# Fitting an antibody Fv to a DUF433 protein

An arginine sits in a short loop between helices of the target, a DUF433 domain-containing protein from Alkalilimnicola ehrlichii. The surrounding surface mixes charged side chains with leucines, isoleucines and alanines.

Target sequence: MPVIDRITSDPHILDGQPHIRGTQLTVRSIIDALIKYRNCERLLAEHPELDPEDVRAAAEFAANHADSRLAC

Starting Fv: VH: EVQLVQSGAEVKKPGSSVKVSCKASGGTSNVYVISWVRQAPGQGLEWMGGYLRLYGTANYAQKFQGRVTITADESTSTAYMELSSLRSEDTAVYYCARNVGSFDLENIALIQEGIYWGQGTLVTVSS VL: DIQMTQSPSSLSASVGDRVTITCRASQSIDDFLNWYQQKPGKAPKLLIYDADTLESGVPSRFSGSGSGTDFTLTISSLQPEDFATYYCQQDRPYLWTFGQGTKLEIK

In silico complex, binder last:
């Protein structure tokens, strides 16, 4: 639970989007950056303000929800 | 490996709508973006929008905002593009294309596996 | 958002010639640049992705280079089947941009 505890959702924050606990950094924004840079090393070189463990948590969250039915 | 088959050609009147389908067949992979691209006769390729499978949301080119809707049905592996308020300049071949990739969780990286294109669907808008 | 400009718009060449087509992005796109070949009545065919990686089954006479904003497609010795239109494309997910195309014709 410790790594997964980094991601939270609240309907009053960012329209319920998953985000890094205590921040305005959405999982979507981190994944968009990871897709732009293709890997964590390039992403962190361009965005040194990001915590590497938050990038990992966002990637794990996204990979687990890649099999989720969003429309169901 | 992945084959994309689009619905057949259509002839439409101005002011109507068209909905083109794009079905993936063959092996399945983790498709993360579905894009729609059109090409008017004698013209270049024009991106219309894309659908991000992960979040079930679409992003549209500004030119098409408000007229295009891109959706997907995961149970049938089929994507749809609907273009409304058709005009004669919307006469074009419409392509679907899919970026295919997966996350490498050990290295926190995106692994590209290819870009696959449908055969195209001719939509003719005439009175 | 990101503009892709190809040069030249068209060119004539003979079988056996070396051909170079360039593509410029309005801002850095790292190496997220694809090259396509398209023949009349056919869907675009991916030749090169990530600027310099050859797609499986594409002949080795095709090569790509560049990063950032300036990119090049090279065909080292033209064959009759290479006369087509070529497009560059920046490949950020769900935000694609195509160059206007380069028509390669038989001289």
């Amino acid at each position: 639970m410790p790594v997964i505890d980094r991601i939270t959702s609240d309907p009053h924050i960012l329209d319920g989007q998953p985000h890094i606990r205590g921040t305005q950094l959405t999982v979507r924004s981190i994944i968009d950056a990871l897709i732009k840079y293709r890997n964590c090393e390039r992403l962190l070189a361009e965005h040194p303000e990001l915590d590497p463990e938050d990038v990992r948590a966002a990637a794990e969250f996204a990979a687990n929800h890649a099999d989720s039915r969003l429309a169901c | 490996e992945v084959q994309l088959v689009q619905s057949g050609a259509e002839v439409k009147k101005p002011g109507s709508s068209v909905k083109v389908s794009c079905k993936a067949s063959g092996g399945t992979s983790n498709v993360y973006v579905i894009s729609w691209v059109r090409q008017a006769p004698g013209q270049g390729l024009e991106w219309m929008g894309g659908y991000l499978r992960l979040y079930g949301t679409a992003n549209y080119a500004q030119k098409f905002q408000g007229r295009v809707t891109i959706t997907a049905d995961e149970s049938t592996s089929t994507a749809y593009m609907e273009l409304s308020s058709l005009r004669s300049e919307d006469t074009a071949v419409y392509y679907c294309a899919r970026n295919v990739g997966s996350f490498d969780l050990e290295n926190i990286a995106l692994i590209q596996e290819g870009i696959y294109w449908g055969q195209g669907t001719l939509v003719t808008v005439s009175s | 958002d990101i503009q892709m400009t190809q040069s030249p718009s068209s060119l004539s060449a003979s079988v056996g010639d070396r051909v170079t087509i360039t593509c410029r992005a309005s801002q850095s796109i790292d190496d997220f640049l694809n090259w396509y070949q398209q023949k009349p009545g056919k869907a675009p065919k991916l030749l090169i992705y990530d600027a310099d990686t050859l797609e499986s089954g594409v002949p080795s006479r095709f090569s790509g280079s560049g990063s950032g904003t300036d990119f090049t497609l090279t065909i080292s010795s033209l064959q009759p089947e290479d006369f087509a239109t070529y497009y560059c494309q920046q490949d950020r997910p769900y935000l694609w941009t195509f160059g206007q195309g380069t028509k390669l014709e038989i001289k």

All complexes here were modeled, so every binding outcome is a prediction, not a measurement. Each mutant was built from and compared with the parent sequence, meaning the best design up to that point. Antibody residues are marked heavy or light and numbered sequentially along each chain; unmarked residues belong to the target.

## Mutant 1

Heavy Y55->R and heavy G56->N, both in CDR-H2, were predicted to be harmful. They replaced an aromatic ring with a positive charge and removed a flexible glycine. Neither the start nor the mutant had a reliable binding orientation, so contacts could not explain the loss.

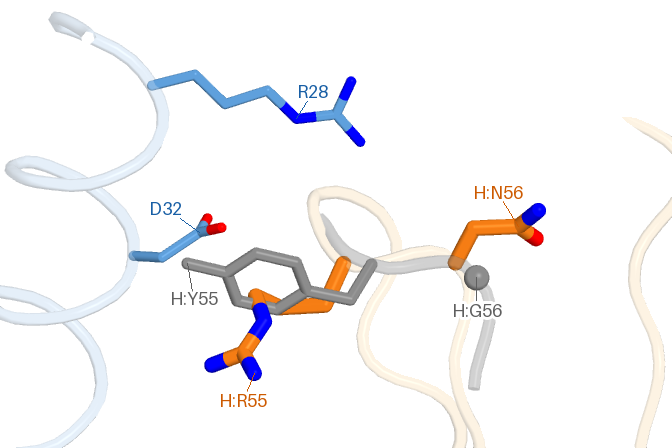
Heavy Y55->R and G56->N near target R28 and D32, with the old binder overlaid on the new pose (old side chains gray, new orange, target residues blue). These views use one predicted model apiece and draw its polar contacts as dashes; the text follows the consensus of the predictions, so the two can differ.

## Mutant 2

Heavy Y55->F with light D91->G in CDR-L3 was predicted to be harmless, but no improvement. Removing a hydroxyl and an acidic side chain left the antibody's placement unresolved, and the parent sequence stayed.

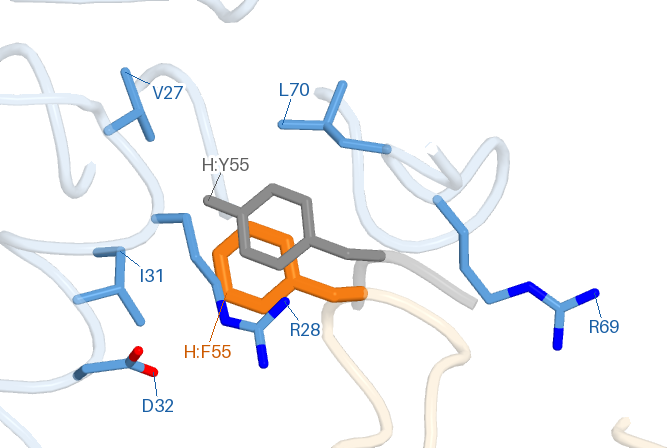
Heavy Y55->F with target V27, R28, I31, D32, R69 and L70.

## Mutant 3

For light F32->W in CDR-L1 and light Y94->R in CDR-L3, the prediction was harmful. One enlarged a ring and the other traded a ring for a charge, but docking remained too uncertain to say which mattered.

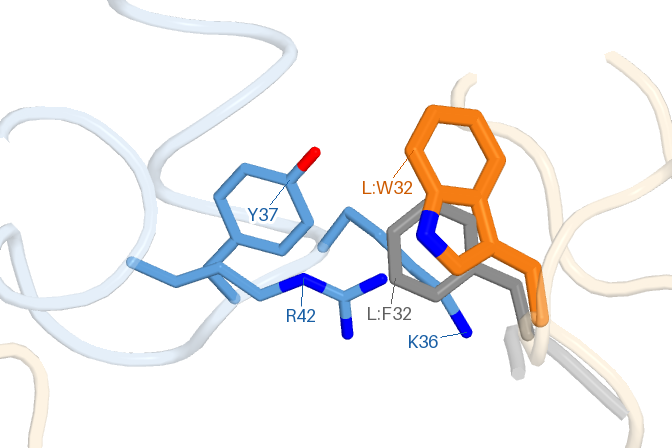
Light F32->W near target K36, Y37 and R42, with the old binder overlaid on the new pose.

## Mutant 4

Heavy V33->I in CDR-H1, heavy Y55->F and heavy I108->V in CDR-H3 made no predicted difference together. These conservative changes produced no dependable complex and were not kept.

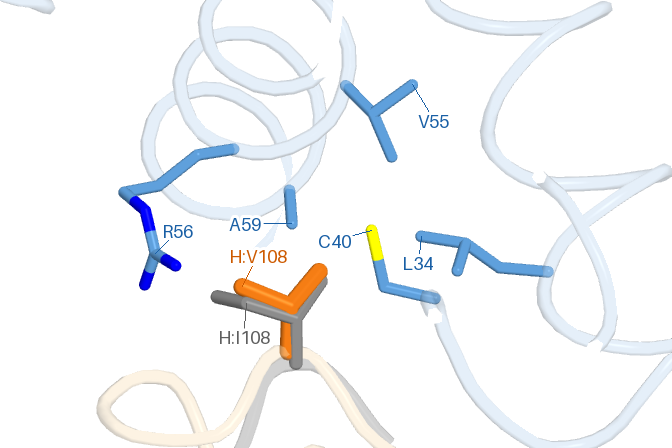
Heavy I108->V with target L34, C40, V55, R56 and A59.

## Mutant 5

Heavy L105->W in CDR-H3 and light D50->R in CDR-L2 came out as harmful in the prediction. Added bulk or the reversed charge might have been responsible, but there was no trustworthy interface to inspect.

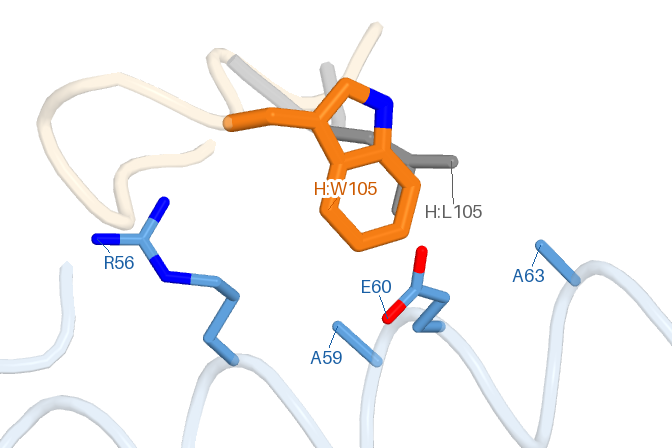
Heavy L105->W with target R56, A59, E60 and A63.

## Mutant 6

Combining heavy Y55->Q, heavy L105->A and light D30->N in CDR-L1 was predicted to be harmful. The mutant gave up hydrophobic surface and a negative charge. Its position on the target stayed uncertain, leaving the cause open.

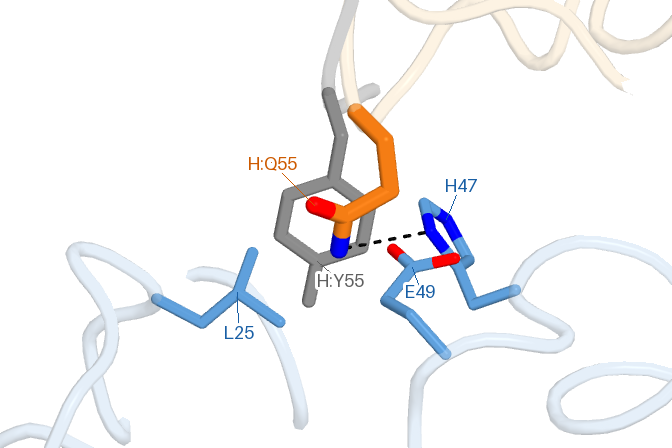
Heavy Y55->Q near target L25, H47 and E49, with the old binder overlaid on the new pose.

## Mutant 7

Heavy N30->T, heavy L54->N and heavy L110->I, spread across the heavy CDRs, had a harmful predicted effect. Making heavy 54 polar was the largest chemical shift, though without a settled complex it could not be singled out.

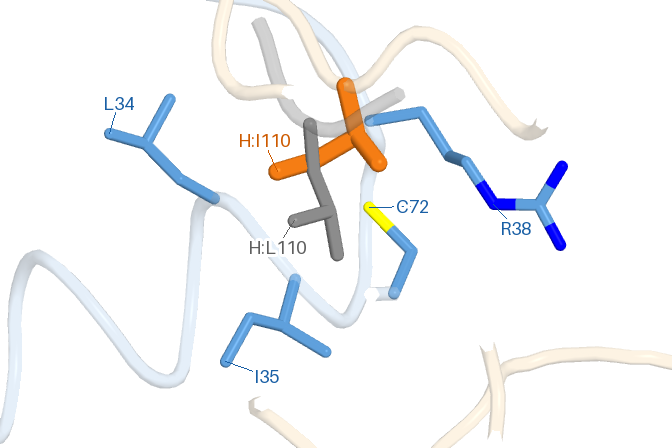
Heavy L110->I with target L34, I35, R38 and C72.

## Mutant 8

Light D30->Y, light F32->N and light R92->D were predicted to be helpful, and this mutant became the parent sequence. A confident binding orientation appeared for the first time. Light Y30 lay against R42 and hydrogen-bonded to E46, light N32 rested on R38, and light D92 in CDR-L3 contacted K36.

Tyrosine can offer a flat face to an arginine and a hydroxyl to a carboxylate. Replacing arginine with aspartate beside K36 may also have eased repulsion. The credit belonged to the set.

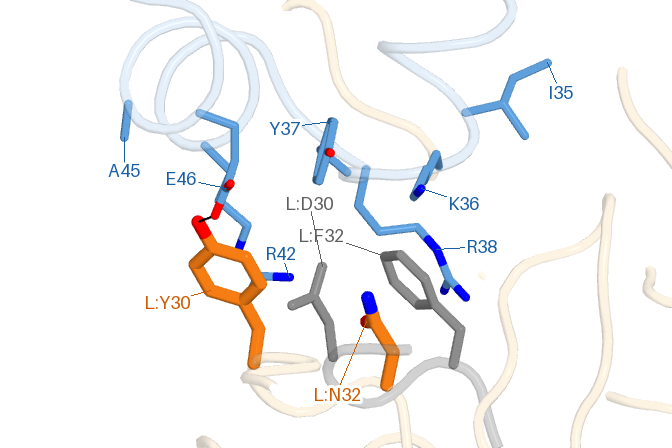
Light F32->N and D30->Y with target K36, Y37, R38, R42 and E46.

## Mutant 9

Heavy R53->S with heavy I108->V was also helpful in the prediction, and both were carried forward. Heavy R53 had made no consistent contact, while serine just reached R69, so removing a positive charge there may have helped. Heavy V108 kept the backbone hydrogen bond with C40 and the packing against C40 and R56, exchanging L34 and A59 for V55.

Elsewhere, framework residue heavy E74 formed a salt bridge with R69, heavy N30 hydrogen-bonded to D67, and heavy F103 reached A62. Heavy Y55 lost I31 and heavy T57 lost its hold on R28.

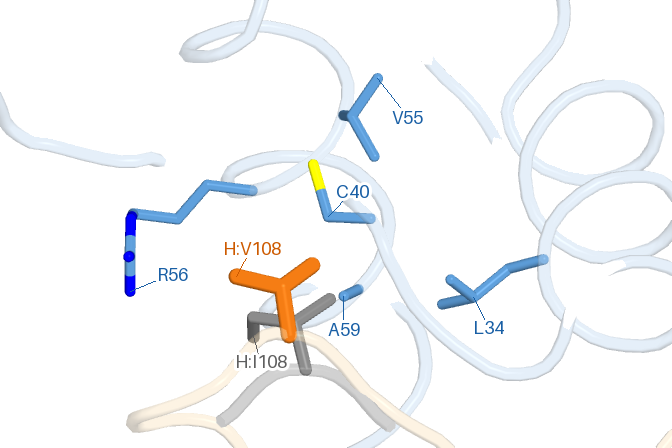
Heavy I108->V with target L34, C40, V55, R56 and A59.

## Mutant 10

Heavy F103->H in CDR-H3 with light Y94->A was predicted to be very harmful. Heavy F103 had covered A62 and A63, and light Y94 had grazed I35; afterward, the complex could no longer be modeled with confidence. Alanines leave a shallow nonpolar surface that probably suited phenylalanine better than histidine, although truncating light 94 may have contributed.

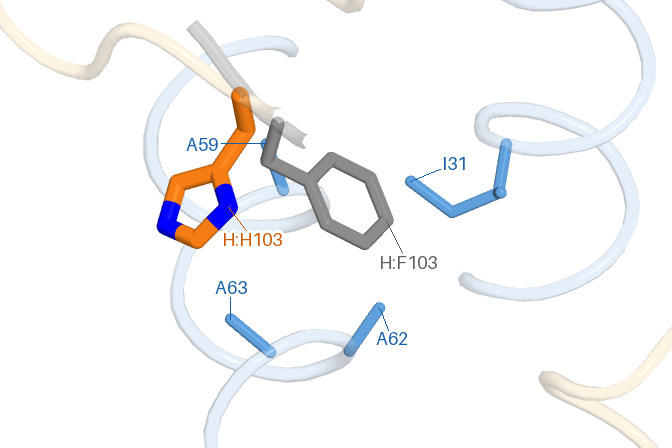
Heavy F103->H with target I31, A59, A62 and A63.

## Mutant 11

The prediction for heavy L54->Q and heavy T57->I was harmful. Heavy L54 had sat against A66 with a backbone hydrogen bond to L70, whereas glutamine bonded to the A62 backbone. Heavy I57 turned a glancing contact with R28 into packing against R28 and C72.

Despite some new packing elsewhere, the heavy N30 bond to D67 and the light D50 salt bridge with R38 disappeared. Those losses, along with the leucine, may have outweighed the gains.

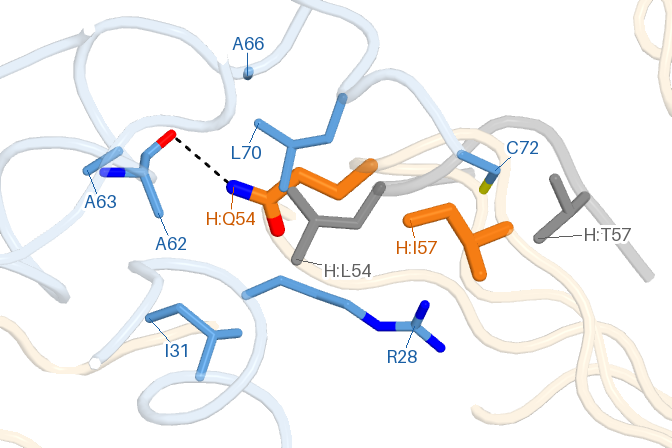
Heavy L54->Q and T57->I with target R28, A62, A66, L70 and C72.

## Mutant 12

Heavy Y55->F and light Y94->L proved helpful in the prediction, giving a new parent sequence. Heavy Y55 had contacted R28, D32 and L70, hydrogen-bonding to D32; phenylalanine settled against V27, R28 and I31. Light L94 packed against D32 and I35, where tyrosine had only brushed I35.

Heavy L52 also reached I35, heavy L54 reached A62, and heavy T57 regained its R28 hydrogen bond, while light D50 lost its bridge to R38. Better nonpolar fit plausibly paid for the lost polar contacts. Heavy Y55->F had appeared in neutral mutants earlier, so its value may have depended on its partner or on an established interface.

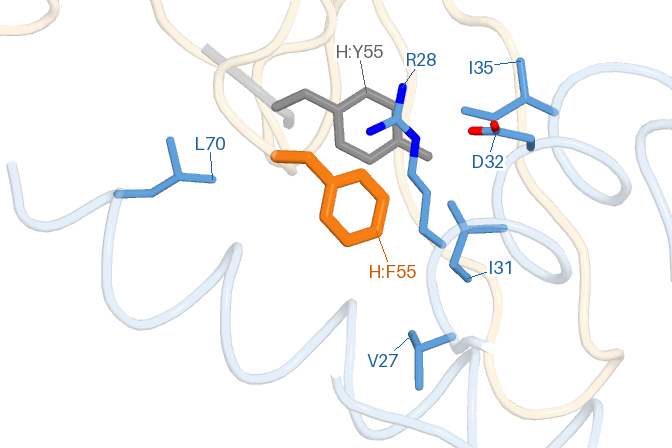
Heavy Y55->F with target V27, R28, I31, D32, I35 and L70.

## Mutant 13

Heavy F103->L plus light D91->V was predicted to be severely harmful. Where the ring had spanned I31, A62 and A63, leucine reached only A63. Light D91 had held R38 through a salt bridge and a backbone hydrogen bond, but valine scarcely met it. Light L94 also lost I35, and the returning light D50 bridge to R38 did not rescue the mutant.

Either change could explain the drop. Light D91->G had been tolerated in mutant 2, but before any reliable interface existed.

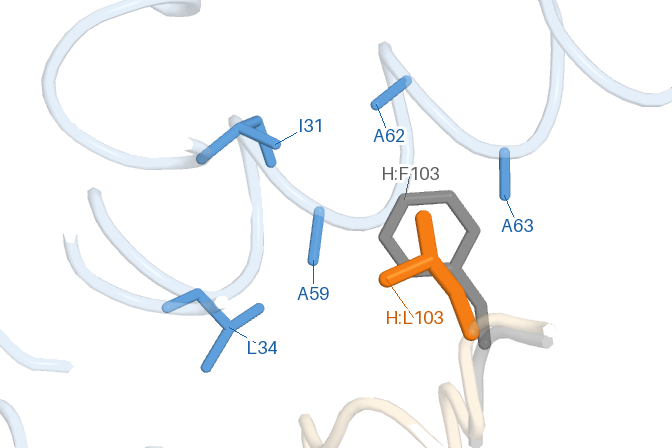
Heavy F103->L with target I31, L34, A59, A62 and A63.

## Mutant 14

Heavy N99->I and heavy V100->D in CDR-H3, with light L95->R in CDR-L3, were predicted to be helpful and entered the parent sequence. None of these positions touched the target consistently, before or after. Heavy L54 gained a backbone hydrogen bond to H65, and heavy F103 lost I31. An effect on loop shape was possible, but the contacts did not explain the gain.

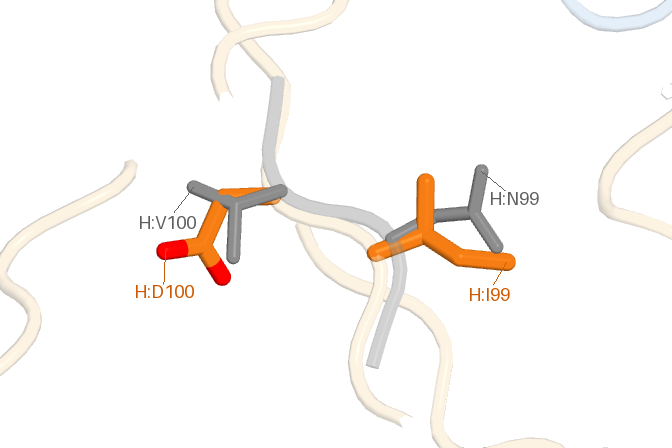
Heavy N99->I and V100->D, with no target residue close enough to be drawn.

## Mutant 15

Heavy S53->T, heavy L110->I and light D31->Y were harmless in the prediction but brought no gain, so they were dropped. Heavy I110 preserved leucine's packing against L34 and I35 and its backbone bond with R38. Heavy T53 lost serine's backbone hydrogen bond to R69, light Y31 replaced a salt bridge to R42 with packing, and heavy T57 lost its R28 bond. Those polar contacts seemed individually replaceable or dispensable here.

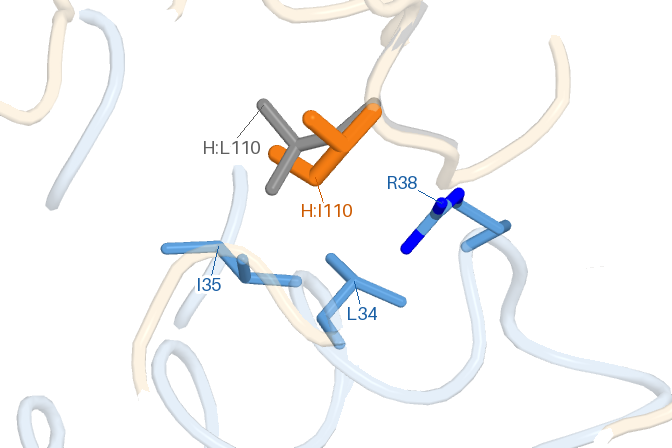
Heavy L110->I with target L34, I35 and R38.

## Mutant 16

For heavy L54->T, heavy L105->M and light D92->W, the predicted effect was strongly harmful. Heavy T54 kept A62 and the H65 bond but lost A66. Heavy M105 retained leucine's backbone bond to R56 and packing against A59, E60 and A63. Light W92 still contacted K36, though without a complementary charge.

Heavy V108 also lost V55, and heavy Q112 lost its hydrogen bond to R38. Reduced coverage of A66 and the missing acid were plausible causes, but neither was isolated.

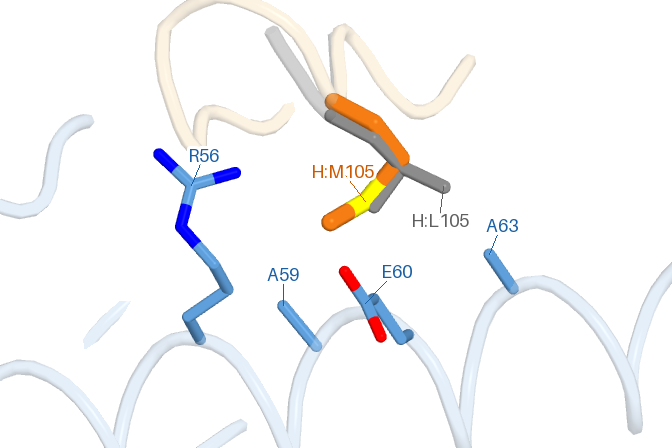
Heavy L105->M with target R56, A59, E60 and A63.

## Mutant 17

Heavy L54->G with heavy F103->D was predicted to be very harmful. Glycine only skimmed A66, giving up A62 and the H65 bond, while aspartate made no lasting contact in place of the ring on A62 and A63. Heavy S53 and heavy E74 let go of R69, and heavy Q112 of R38.

Heavy F55 reached A62 and light N32 bonded to R38, but these apparently could not make up for uncovering the alanine patch.

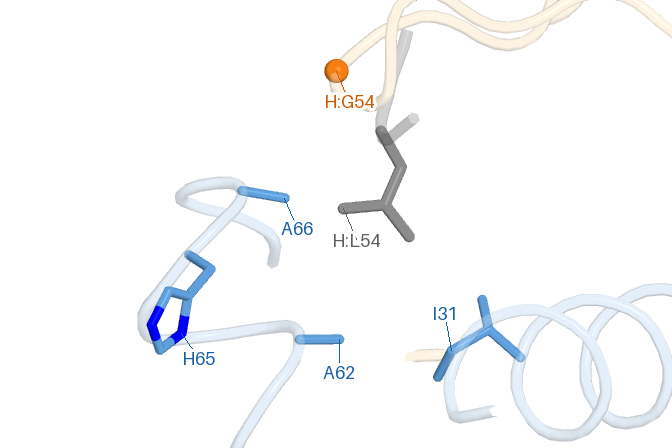
Heavy L54->G with target I31, A62, H65 and A66.

## Mutant 18

Heavy L54->Q and light L94->D carried a large, harmful predicted effect. Heavy Q54 contacted A62 and bonded to its backbone, but lost leucine's contacts with A66 and H65. Light D94 gave up packing against D32 and I35 and placed its negative charge near D32. Heavy L54->Q had accompanied a smaller loss in mutant 11, so repulsion may have added to the damage, though the backgrounds differed.

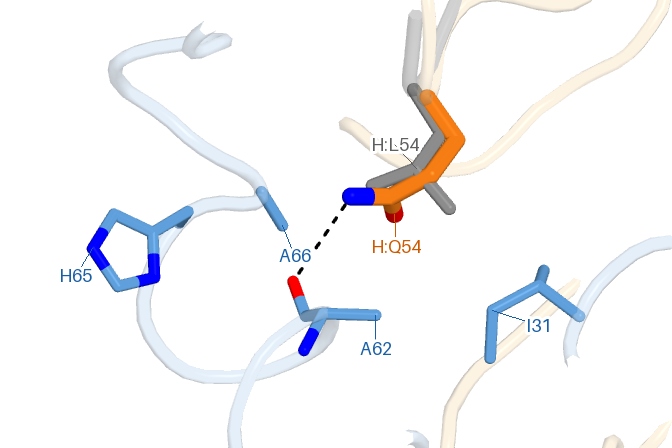
Heavy L54->Q with target I31, A62, H65 and A66.

## The best design and what the predictions favored

Mutant 14 was the best overall, with a confidently modeled interface and a far better prediction than the start. It carried heavy R53->S, Y55->F, N99->I, V100->D and I108->V, plus light D30->Y, F32->N, R92->D, Y94->L and L95->R.

Final Fv: VH: EVQLVQSGAEVKKPGSSVKVSCKASGGTSNVYVISWVRQAPGQGLEWMGGYLSLFGTANYAQKFQGRVTITADESTSTAYMELSSLRSEDTAVYYCARIDGSFDLENVALIQEGIYWGQGTLVTVSS VL: DIQMTQSPSSLSASVGDRVTITCRASQSIYDNLNWYQQKPGKAPKLLIYDADTLESGVPSRFSGSGSGTDFTLTISSLQPEDFATYYCQQDDPLRWTFGQGTKLEIK

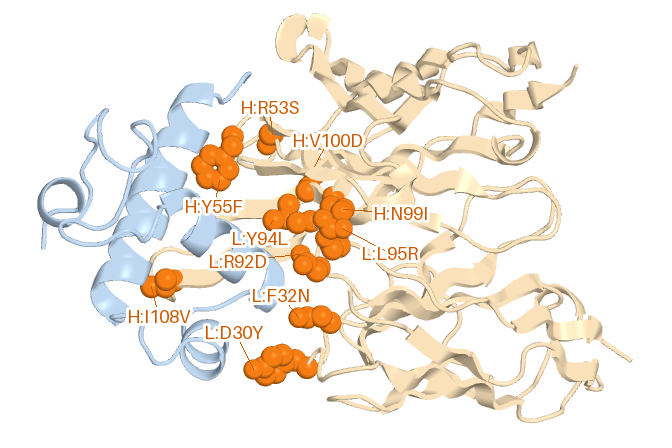
The final complex, target pale blue and binder pale orange, with side chains that differ from the start shown as orange spheres.

The predictions favored large nonpolar side chains over the target's alanines: heavy F103 on A62 and A63, heavy L54 on A62 and A66, and heavy L105 on A59 and A63. Every mutant that replaced one fared worse, although always alongside other changes. Around I31, L34 and I35, they favored hydrophobic packing from heavy F55, light L94 and leucine or isoleucine at heavy 110. Heavy 108 and heavy 110 also supplied backbone bonds to C40 and R38.

The charged surface suited complementary partners: light D91 and light N32 at R38, light D92 beside K36, light Y30 across R42 and E46, and heavy E74 with a small, neutral heavy 53 near R69. The things to avoid, by these predictions, were smaller or polar replacements on the alanine patch, loss of the acids facing R38 and K36, and an acid at light 94 beside D32.